# Design review: a minibinder against an Hcp1 family effector

The difficulty of this site is that it asks for two kinds of chemistry at once. One part is a target strand running from D108 to A114, which offers backbone hydrogen-bonding groups and, at G113 and A114, almost no side chain to grip. Beside it lies a greasy, uneven surface formed by P67, L70, F111 and F120, interrupted by polar and charged groups such as R71, S74, N75 and D118. A binder has to pair with the strand, cover the greasy patch and still respect the charges.

The target is an Hcp1 family type VI secretion system effector from Erwiniaceae, possibly one domain of the full protein. Proteins of the Hcp family are known for forming rings that stack into the tube of this secretion system.

Target sequence: MSKDIFLRVDGITGESKDARHPGWIQVESFGWGATQPSAIEVGSGGGAGEVKFRDLTVNAFIDKATPNLLRYVSNGKHINSVELSSCKAGGEQLEYFKINLKQVMVTDVVFNGATGQDLFGVTYCFRAAEVSNHYFEQTTEGARGAEFSSGWSIKENKEL

The starting design is an 83-residue minibinder.

Starting binder sequence: DKVKARILPNGEVEVEVDSEITEEEIEEAAEETAEEIVKQGKENYTLKPVKFDADDEEFALKTLRFMKLVMKKVKKLFKKLKQ

Predicted starting complex, target first:
Amino acid sequence: MSKDIFLRVDGITGESKDARHPGWIQVESFGWGATQPSAIEVGSGGGAGEVKFRDLTVNAFIDKATPNLLRYVSNGKHINSVELSSCKAGGEQLEYFKINLKQVMVTDVVFNGATGQDLFGVTYCFRAAEVSNHYFEQTTEGARGAEFSSGWSIKENKEL
Amino acid sequence: DKVKARILPNGEVEVEVDSEITEEEIEEAAEETAEEIVKQGKENYTLKPVKFDADDEEFALKTLRFMKLVMKKVKKLFKKLKQ
């Protein structure tokens, strides 16, 4: 059973008809992460080194959000927030992982073609000044359990 | 020309679309671009808008329509070649 992934971009409406994510963008897959350059052998500044966060890369299919995102990458418009919500598939749509981005720019909109594809793919990339992520455990009864989270101000190079 | 498409060896296609392009020109340019992609044998390719200077929603929609037409035409042309 595949998981359900949704993306909310402030000011832009997608085509999701999901009851808990109406008008969000339906996402096929995403890539995100952070890299700390290895500085252990350097000594000074290693533990306080600059963390590199990857742009949030979202693979989706062309929908009504696409022309607006294409325009935003062209004009460099700032977006207040972007939220990616990954939910467990099924009737409850229980969120287990969430990424929040603040002060966001669209850095790329790319159209992917392949002879074997039935739907036309698109990739969106987002770069942010602040990032946070949240993981939610699920209880044995299938409800939301404990939350584990962290946040970072990339602009200020410090934990939130 | 109202569309400039540069097909790179790695399958990346850099696309520049003129904001003055008409619907008829979109169709014609998409067919030419698709034929060239197929001629070079690019079964997997990426269309990337470059020098895209549009703050206009209408131009973004025209650019999107062009990209979709190229992908549709490429799929059809390769399908015929593999028969």

In its modelled complex, binder strand 3 pairs with the target strand through the backbones of Y45 and L47, while binder helix 2 lays L61, L64, M67 and M71 over the greasy patch. K75, further along that helix, forms a salt bridge with target D118.

Structures and outcomes alike are computed, not measured: each change in binding reflects how a structure prediction model scored that variant's interface.

## P49F

P49 sits in binder strand 3. In the starting design, the first baseline, it made only slight contact with target L70, V109 and F111. The replacement put a large aromatic ring there.

P49F was evaluated for its effect on binding to the target, and the predicted call was unfavorable. The baseline stayed as it was. The model gave no trustworthy placement for F49, so its contacts cannot be compared; the added bulk may have been hard to accommodate.

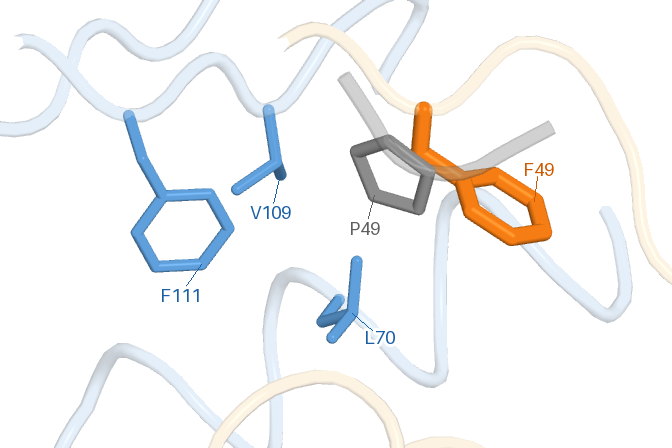
Close-up of P49F, with the old side chain gray, the new one orange and target residues L70, V109 and F111 blue. In every panel, a dashed line is a polar contact in that particular model; the discussion ignores those that don't recur across predictions.

## Y45F

Y45, also in strand 3, paired backbone to backbone with target G113 and rested its side chain against the same glycine. The replacement kept the ring and removed the hydroxyl.

In our computational screen, Y45F was predicted to weaken binding, and it was not carried forward. The pose was too uncertain to read contacts from. Since the hydroxyl is the only group lost, its polarity probably mattered.

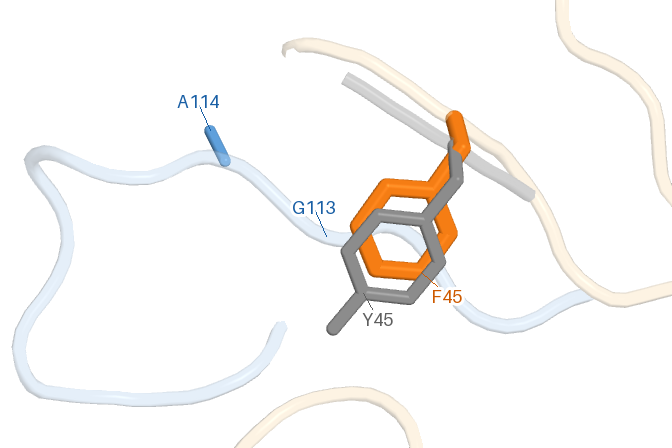
Close-up of Y45F beside target residues G113 and A114.

## N44S

N44 precedes Y45 in strand 3 and only grazed target G113 and A114. The replacement was a shorter polar side chain.

Introduced into the baseline, N44S produced a large predicted gain in binding to the target, and the mutant became the new baseline. S44 still only grazed G113 and A114. Elsewhere, T46 gained a hydrogen bond to N112 and P49 now packed on F111, while E43 lost its packing on T115 and K75 its hydrogen bond to the backbone of Q117. A smaller side chain may suit this stretch of small target residues, though the contacts do not fully explain so large a gain.

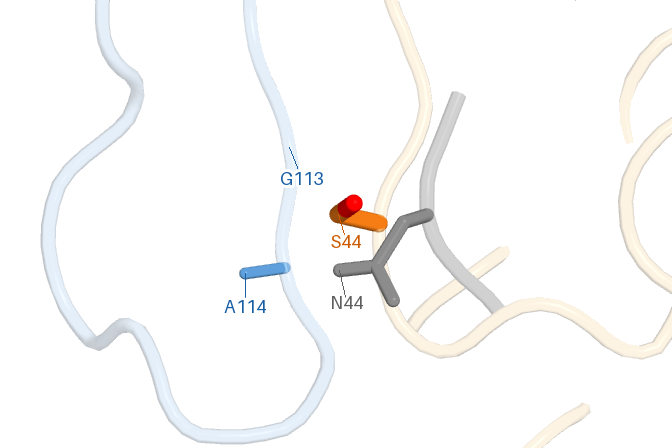
Close-up of N44S beside target residues G113 and A114.

## M71E

M71, in helix 2, packed on target N112 and F120 in the new baseline. The replacement exchanged a flexible, greasy side chain for a negatively charged one.

M71E may render the binder, relative to the baseline, far less potent at binding the target, according to the prediction. It was dropped. No reliable pose emerged, but a charge is likely to be a poor substitute for a greasy side chain next to the aromatic F120.

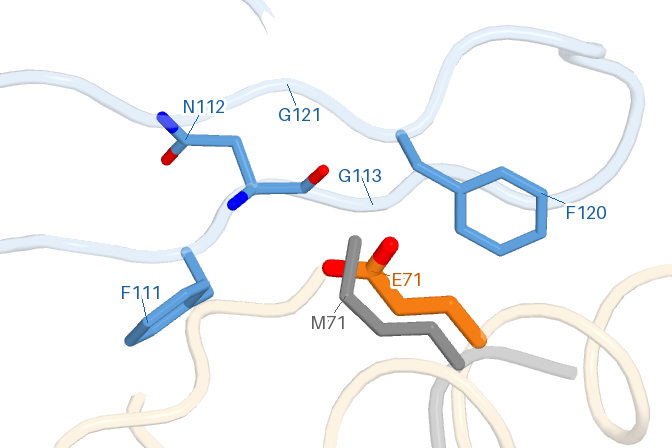
Close-up of M71E with target residues F111, N112, G113, F120 and G121.

## L47F

L47, in strand 3, joined its backbone to that of target F111. The replacement left the backbone chemistry available but enlarged the side chain into an aromatic ring.

Looked at L47F next. Predicted call: sharply reduced binding. The baseline was kept. The model could not place the mutant with confidence, so whether the backbone pairing survived is unknown; the bulk of the ring is the likeliest culprit.

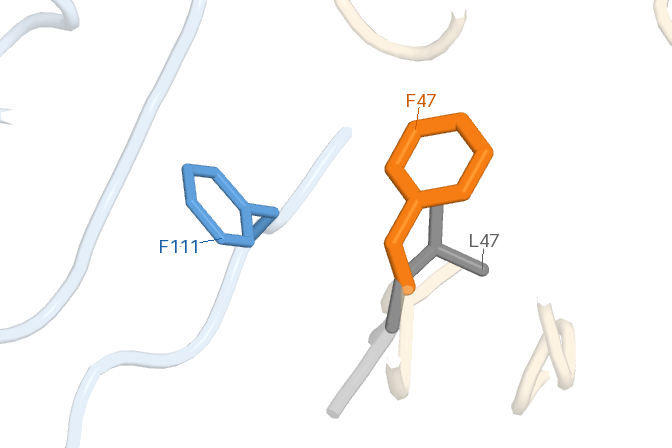
Close-up of L47F beside target residue F111.

## L47A + K75E

Two replacements were made together. L47 again held its backbone pairing with target F111, and K75, in helix 2, formed a salt bridge with target D118. The mutant trimmed the first side chain and reversed the charge of the second.

L47A + K75E was evaluated for its effect on binding to the target, and the predicted call was unfavorable. Neither edit was kept. A47 preserved the backbone pairing, E75 sat near the like-charged D118, and T46 lost its packing on V110. Repulsion between E75 and D118 is a plausible cause, but the two edits were not separated, so the loss cannot be assigned to either.

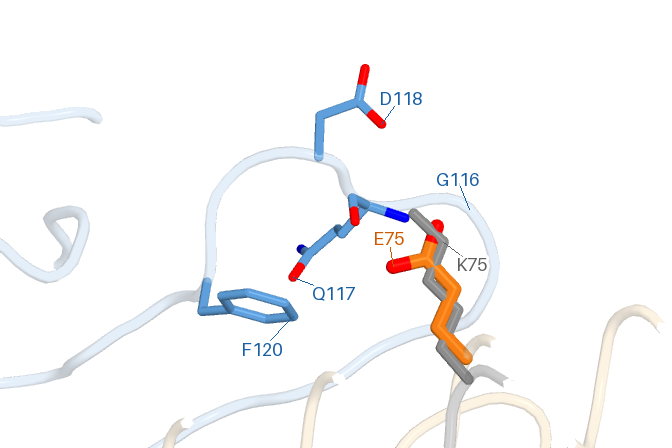
Close-up of K75E with target residues G116, Q117, D118 and F120.

## A54D

A54 lies in the loop leading to helix 2 and packed on target R71. The replacement introduced a negative charge near that arginine.

In our computational screen, A54D was predicted to leave binding about unchanged, and the baseline stood. D54 made no steady contact with the target. The hoped-for logic of opposite charges did not show up in the pose, and the small contact from A54 was apparently dispensable.

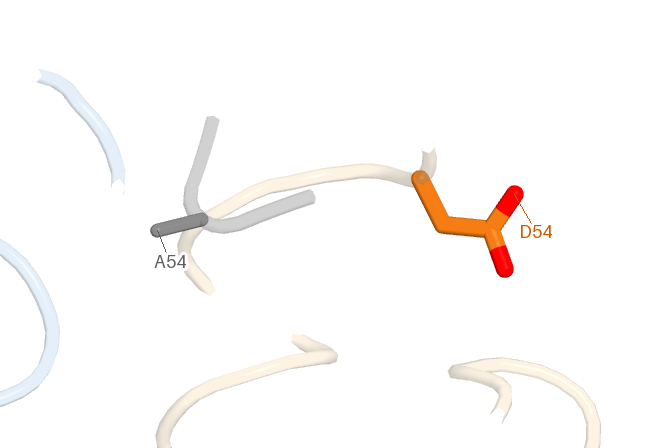
Close-up of A54D, with the old binder laid onto the new pose and no target residue close enough to be drawn.

## T63V

T63, in helix 2, had no steady target contact in the baseline, although it had packed on L70 in the starting design. The replacement exchanged its hydroxyl for a methyl group, at nearly the same size.

Introduced into the baseline, T63V produced a predicted gain in binding to the target and was carried forward. V63 packed on L70, a sensible match of one greasy side chain with another.

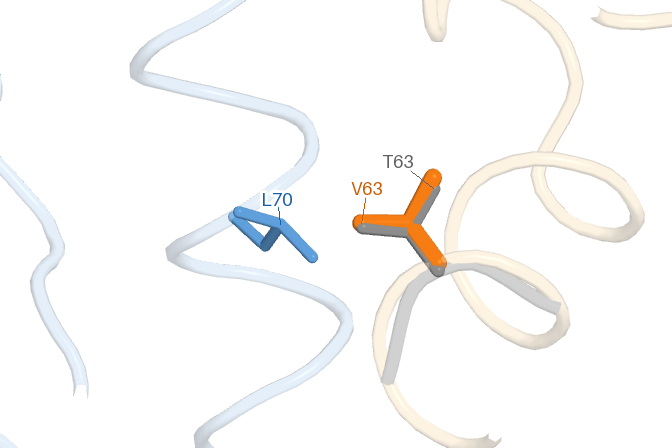
Close-up of T63V beside target residue L70.

## L61Y

L61, in helix 2, packed on target P67. The replacement was larger, aromatic and partly polar.

L61Y may render the binder, relative to the baseline, about equally potent at binding the target, by the model's estimate. The baseline did not change. Y61 still packed on P67, which suggests that either side chain can cover the proline.

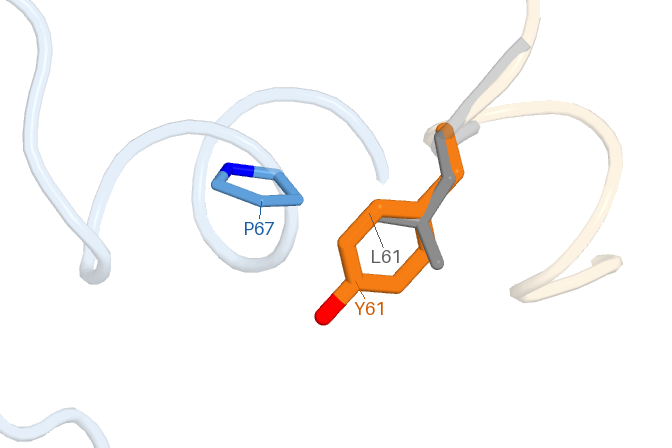
Close-up of L61Y beside target residue P67.

## K42H

K42, in the loop before strand 3, came only loosely near target T115. The replacement was a shorter, aromatic side chain.

Looked at K42H next. Predicted call: next to no effect on binding. It was not adopted. H42 had no steady target contact, and T46 lost its hydrogen bond to N112. With so little contact to begin with, position 42 probably contributes little.

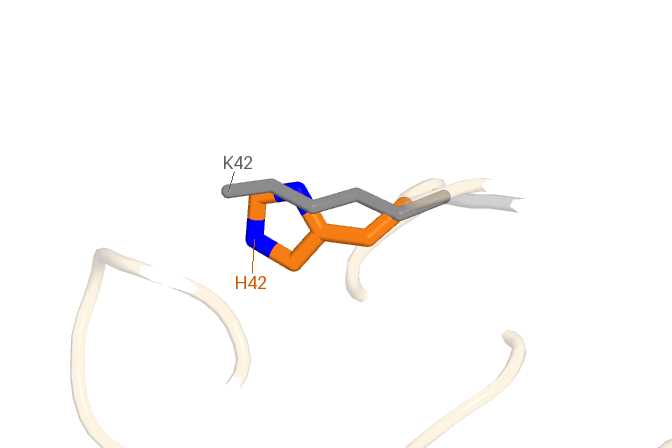
Close-up of K42H, with no target residue close enough to be drawn.

## F52Y

F52, in the loop after strand 3, packed on target L70 and S74, and its backbone hydrogen-bonded to S74. The replacement added a hydroxyl to the ring.

F52Y was evaluated for its effect on binding to the target, and the predicted call was neutral. The baseline remained. Y52 kept all those contacts and its side chain gained a hydrogen bond to the backbone of L70, but the backbone of E43 lost its hydrogen bond to T115. The gain and the loss may have offset each other.

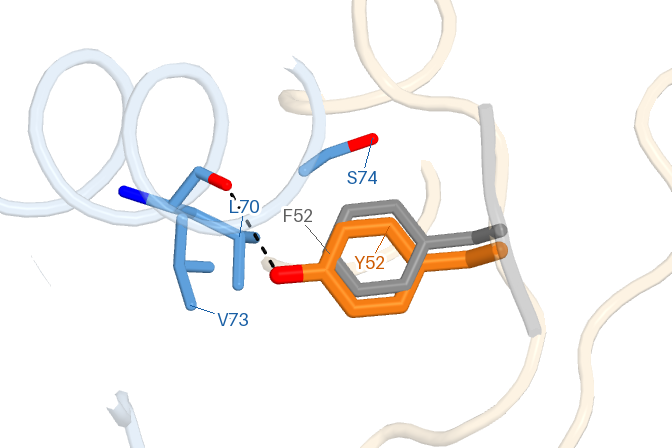
Close-up of F52Y with target residues L70, V73 and S74.

## F52M + D56S

Two replacements were again made together. F52 had the contacts just described, while D56, at the end of the same loop, had no steady target contact. The mutant placed a flexible, unbranched side chain at 52 and a small neutral one at 56.

In our computational screen, F52M + D56S was predicted to strengthen binding, and the pair entered the baseline. M52 still packed on L70 and S74 but lost the backbone hydrogen bond to S74; S56 brushed R71. D55 now packed on N75 and M71 on G113, while T46 lost its hydrogen bond to N112. Removing a negative charge at 56 or adding flexibility at 52 could have helped; the pair leaves that open.

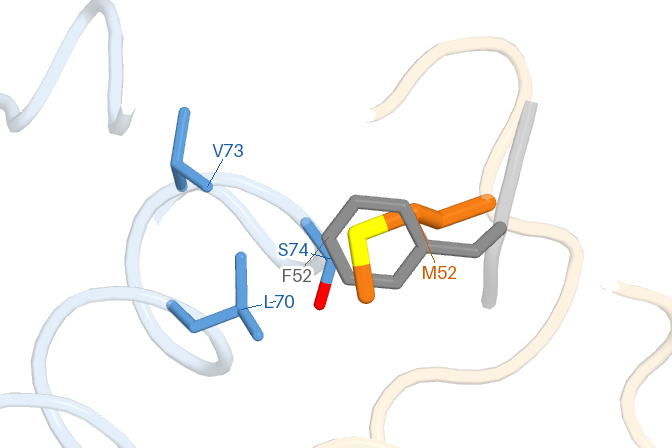
Close-up of F52M with target residues L70, V73 and S74.

## V63Y

V63, now part of the baseline, packed on target L70. The replacement was a much larger aromatic side chain with a hydroxyl.

Introduced into the baseline, V63Y produced a predicted loss in binding to the target, so V63 stayed. Y63 still packed on L70. Y45 gained packing on A114, T46 a hydrogen bond to N112 and M71 packing on N112, while D55 lost its packing on N75 and M71 its packing on G113. The contact list does not settle the matter, though the extra bulk may have shifted neighbors.

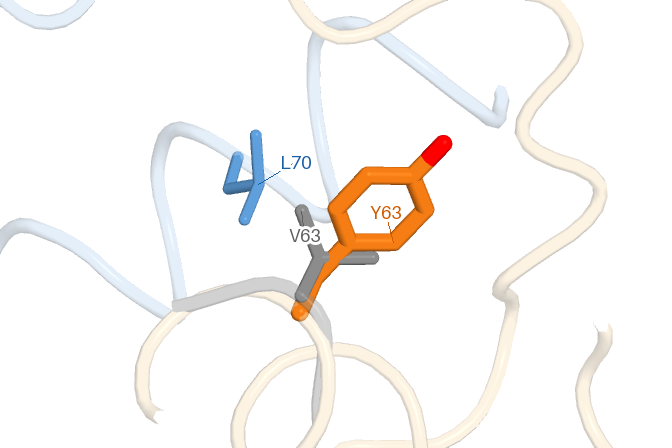
Close-up of V63Y beside target residue L70.

## Y45A

Y45 still paired its backbone with target G113 and packed on it. This replacement removed the whole ring, not just the hydroxyl.

Y45A may render the binder, relative to the baseline, far less potent at binding the target, the model predicted. It was rejected. A45 kept the backbone pairing but not the packing on G113. T46 exchanged its packing on V110 for a hydrogen bond to N112, D55 gained a hydrogen bond to N75, and M71 packed on N112. These gains evidently did not make up for the missing aromatic side chain.

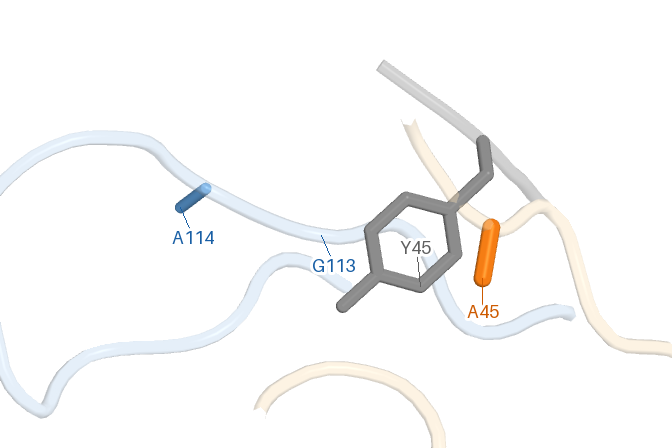
Close-up of Y45A beside target residues G113 and A114.

## E57V

E57, at the start of helix 2, only skimmed target R71. The replacement gave up a negative charge for a greasy, branched side chain.

Looked at E57V next. Predicted call: binding essentially unchanged. The baseline was retained. V57 packed on R71, but that added contact may have been balanced by the loss of a charge opposite to the arginine's.

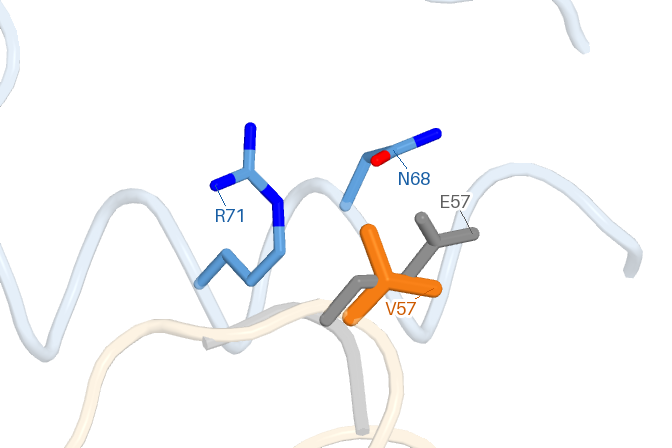
Close-up of E57V with target residues N68 and R71.

## The best design

The overall best carries N44S, T63V and F52M + D56S. Its predicted binding is far stronger than that of the starting design, and its interface is modelled with confidence.

Final binder sequence: DKVKARILPNGEVEVEVDSEITEEEIEEAAEETAEEIVKQGKESYTLKPVKMDADSEEFALKVLRFMKLVMKKVKKLFKKLKQ

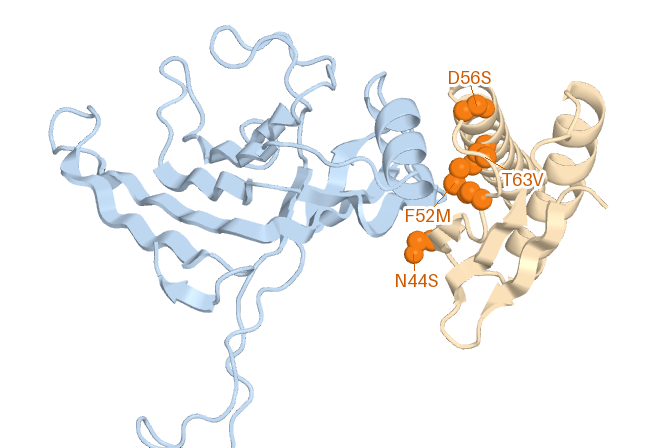
The whole final complex, with the target pale blue, the binder pale orange and the side chains that differ from the start shown as orange spheres.

## What this target wants from a binder

The predictions favor a strand that pairs with the target's backbone at G113 and F111, through binder positions 45 and 47. Pairing alone was not enough: position 45 favored a full tyrosine, ring and hydroxyl together. Position 47 favored leucine over phenylalanine; alanine was tried only alongside K75E, so its own cost is unknown. Position 44, beside G113 and A114, favored small, polar serine over asparagine, and position 49 favored proline over phenylalanine.

On helix 2, position 63 wants a compact, greasy side chain against L70: valine was favored over both threonine and tyrosine. Position 71 wants a greasy side chain near F120, and glutamate there should be avoided. A positive charge at 75 suits D118, and reversing it looks risky, though that was tested only together with L47A.

At position 52, phenylalanine and tyrosine were predicted to be equivalent, and methionine did better only in company with D56S, so that pair is best kept together. Positions 42, 54, 57 and 61 each tolerated the one replacement tried, making them reasonable places to adjust other properties. Finally, a new contact is not a gain in itself: the hydrogen bond from T46 to N112 appeared in some weaker mutants and is absent from the best design.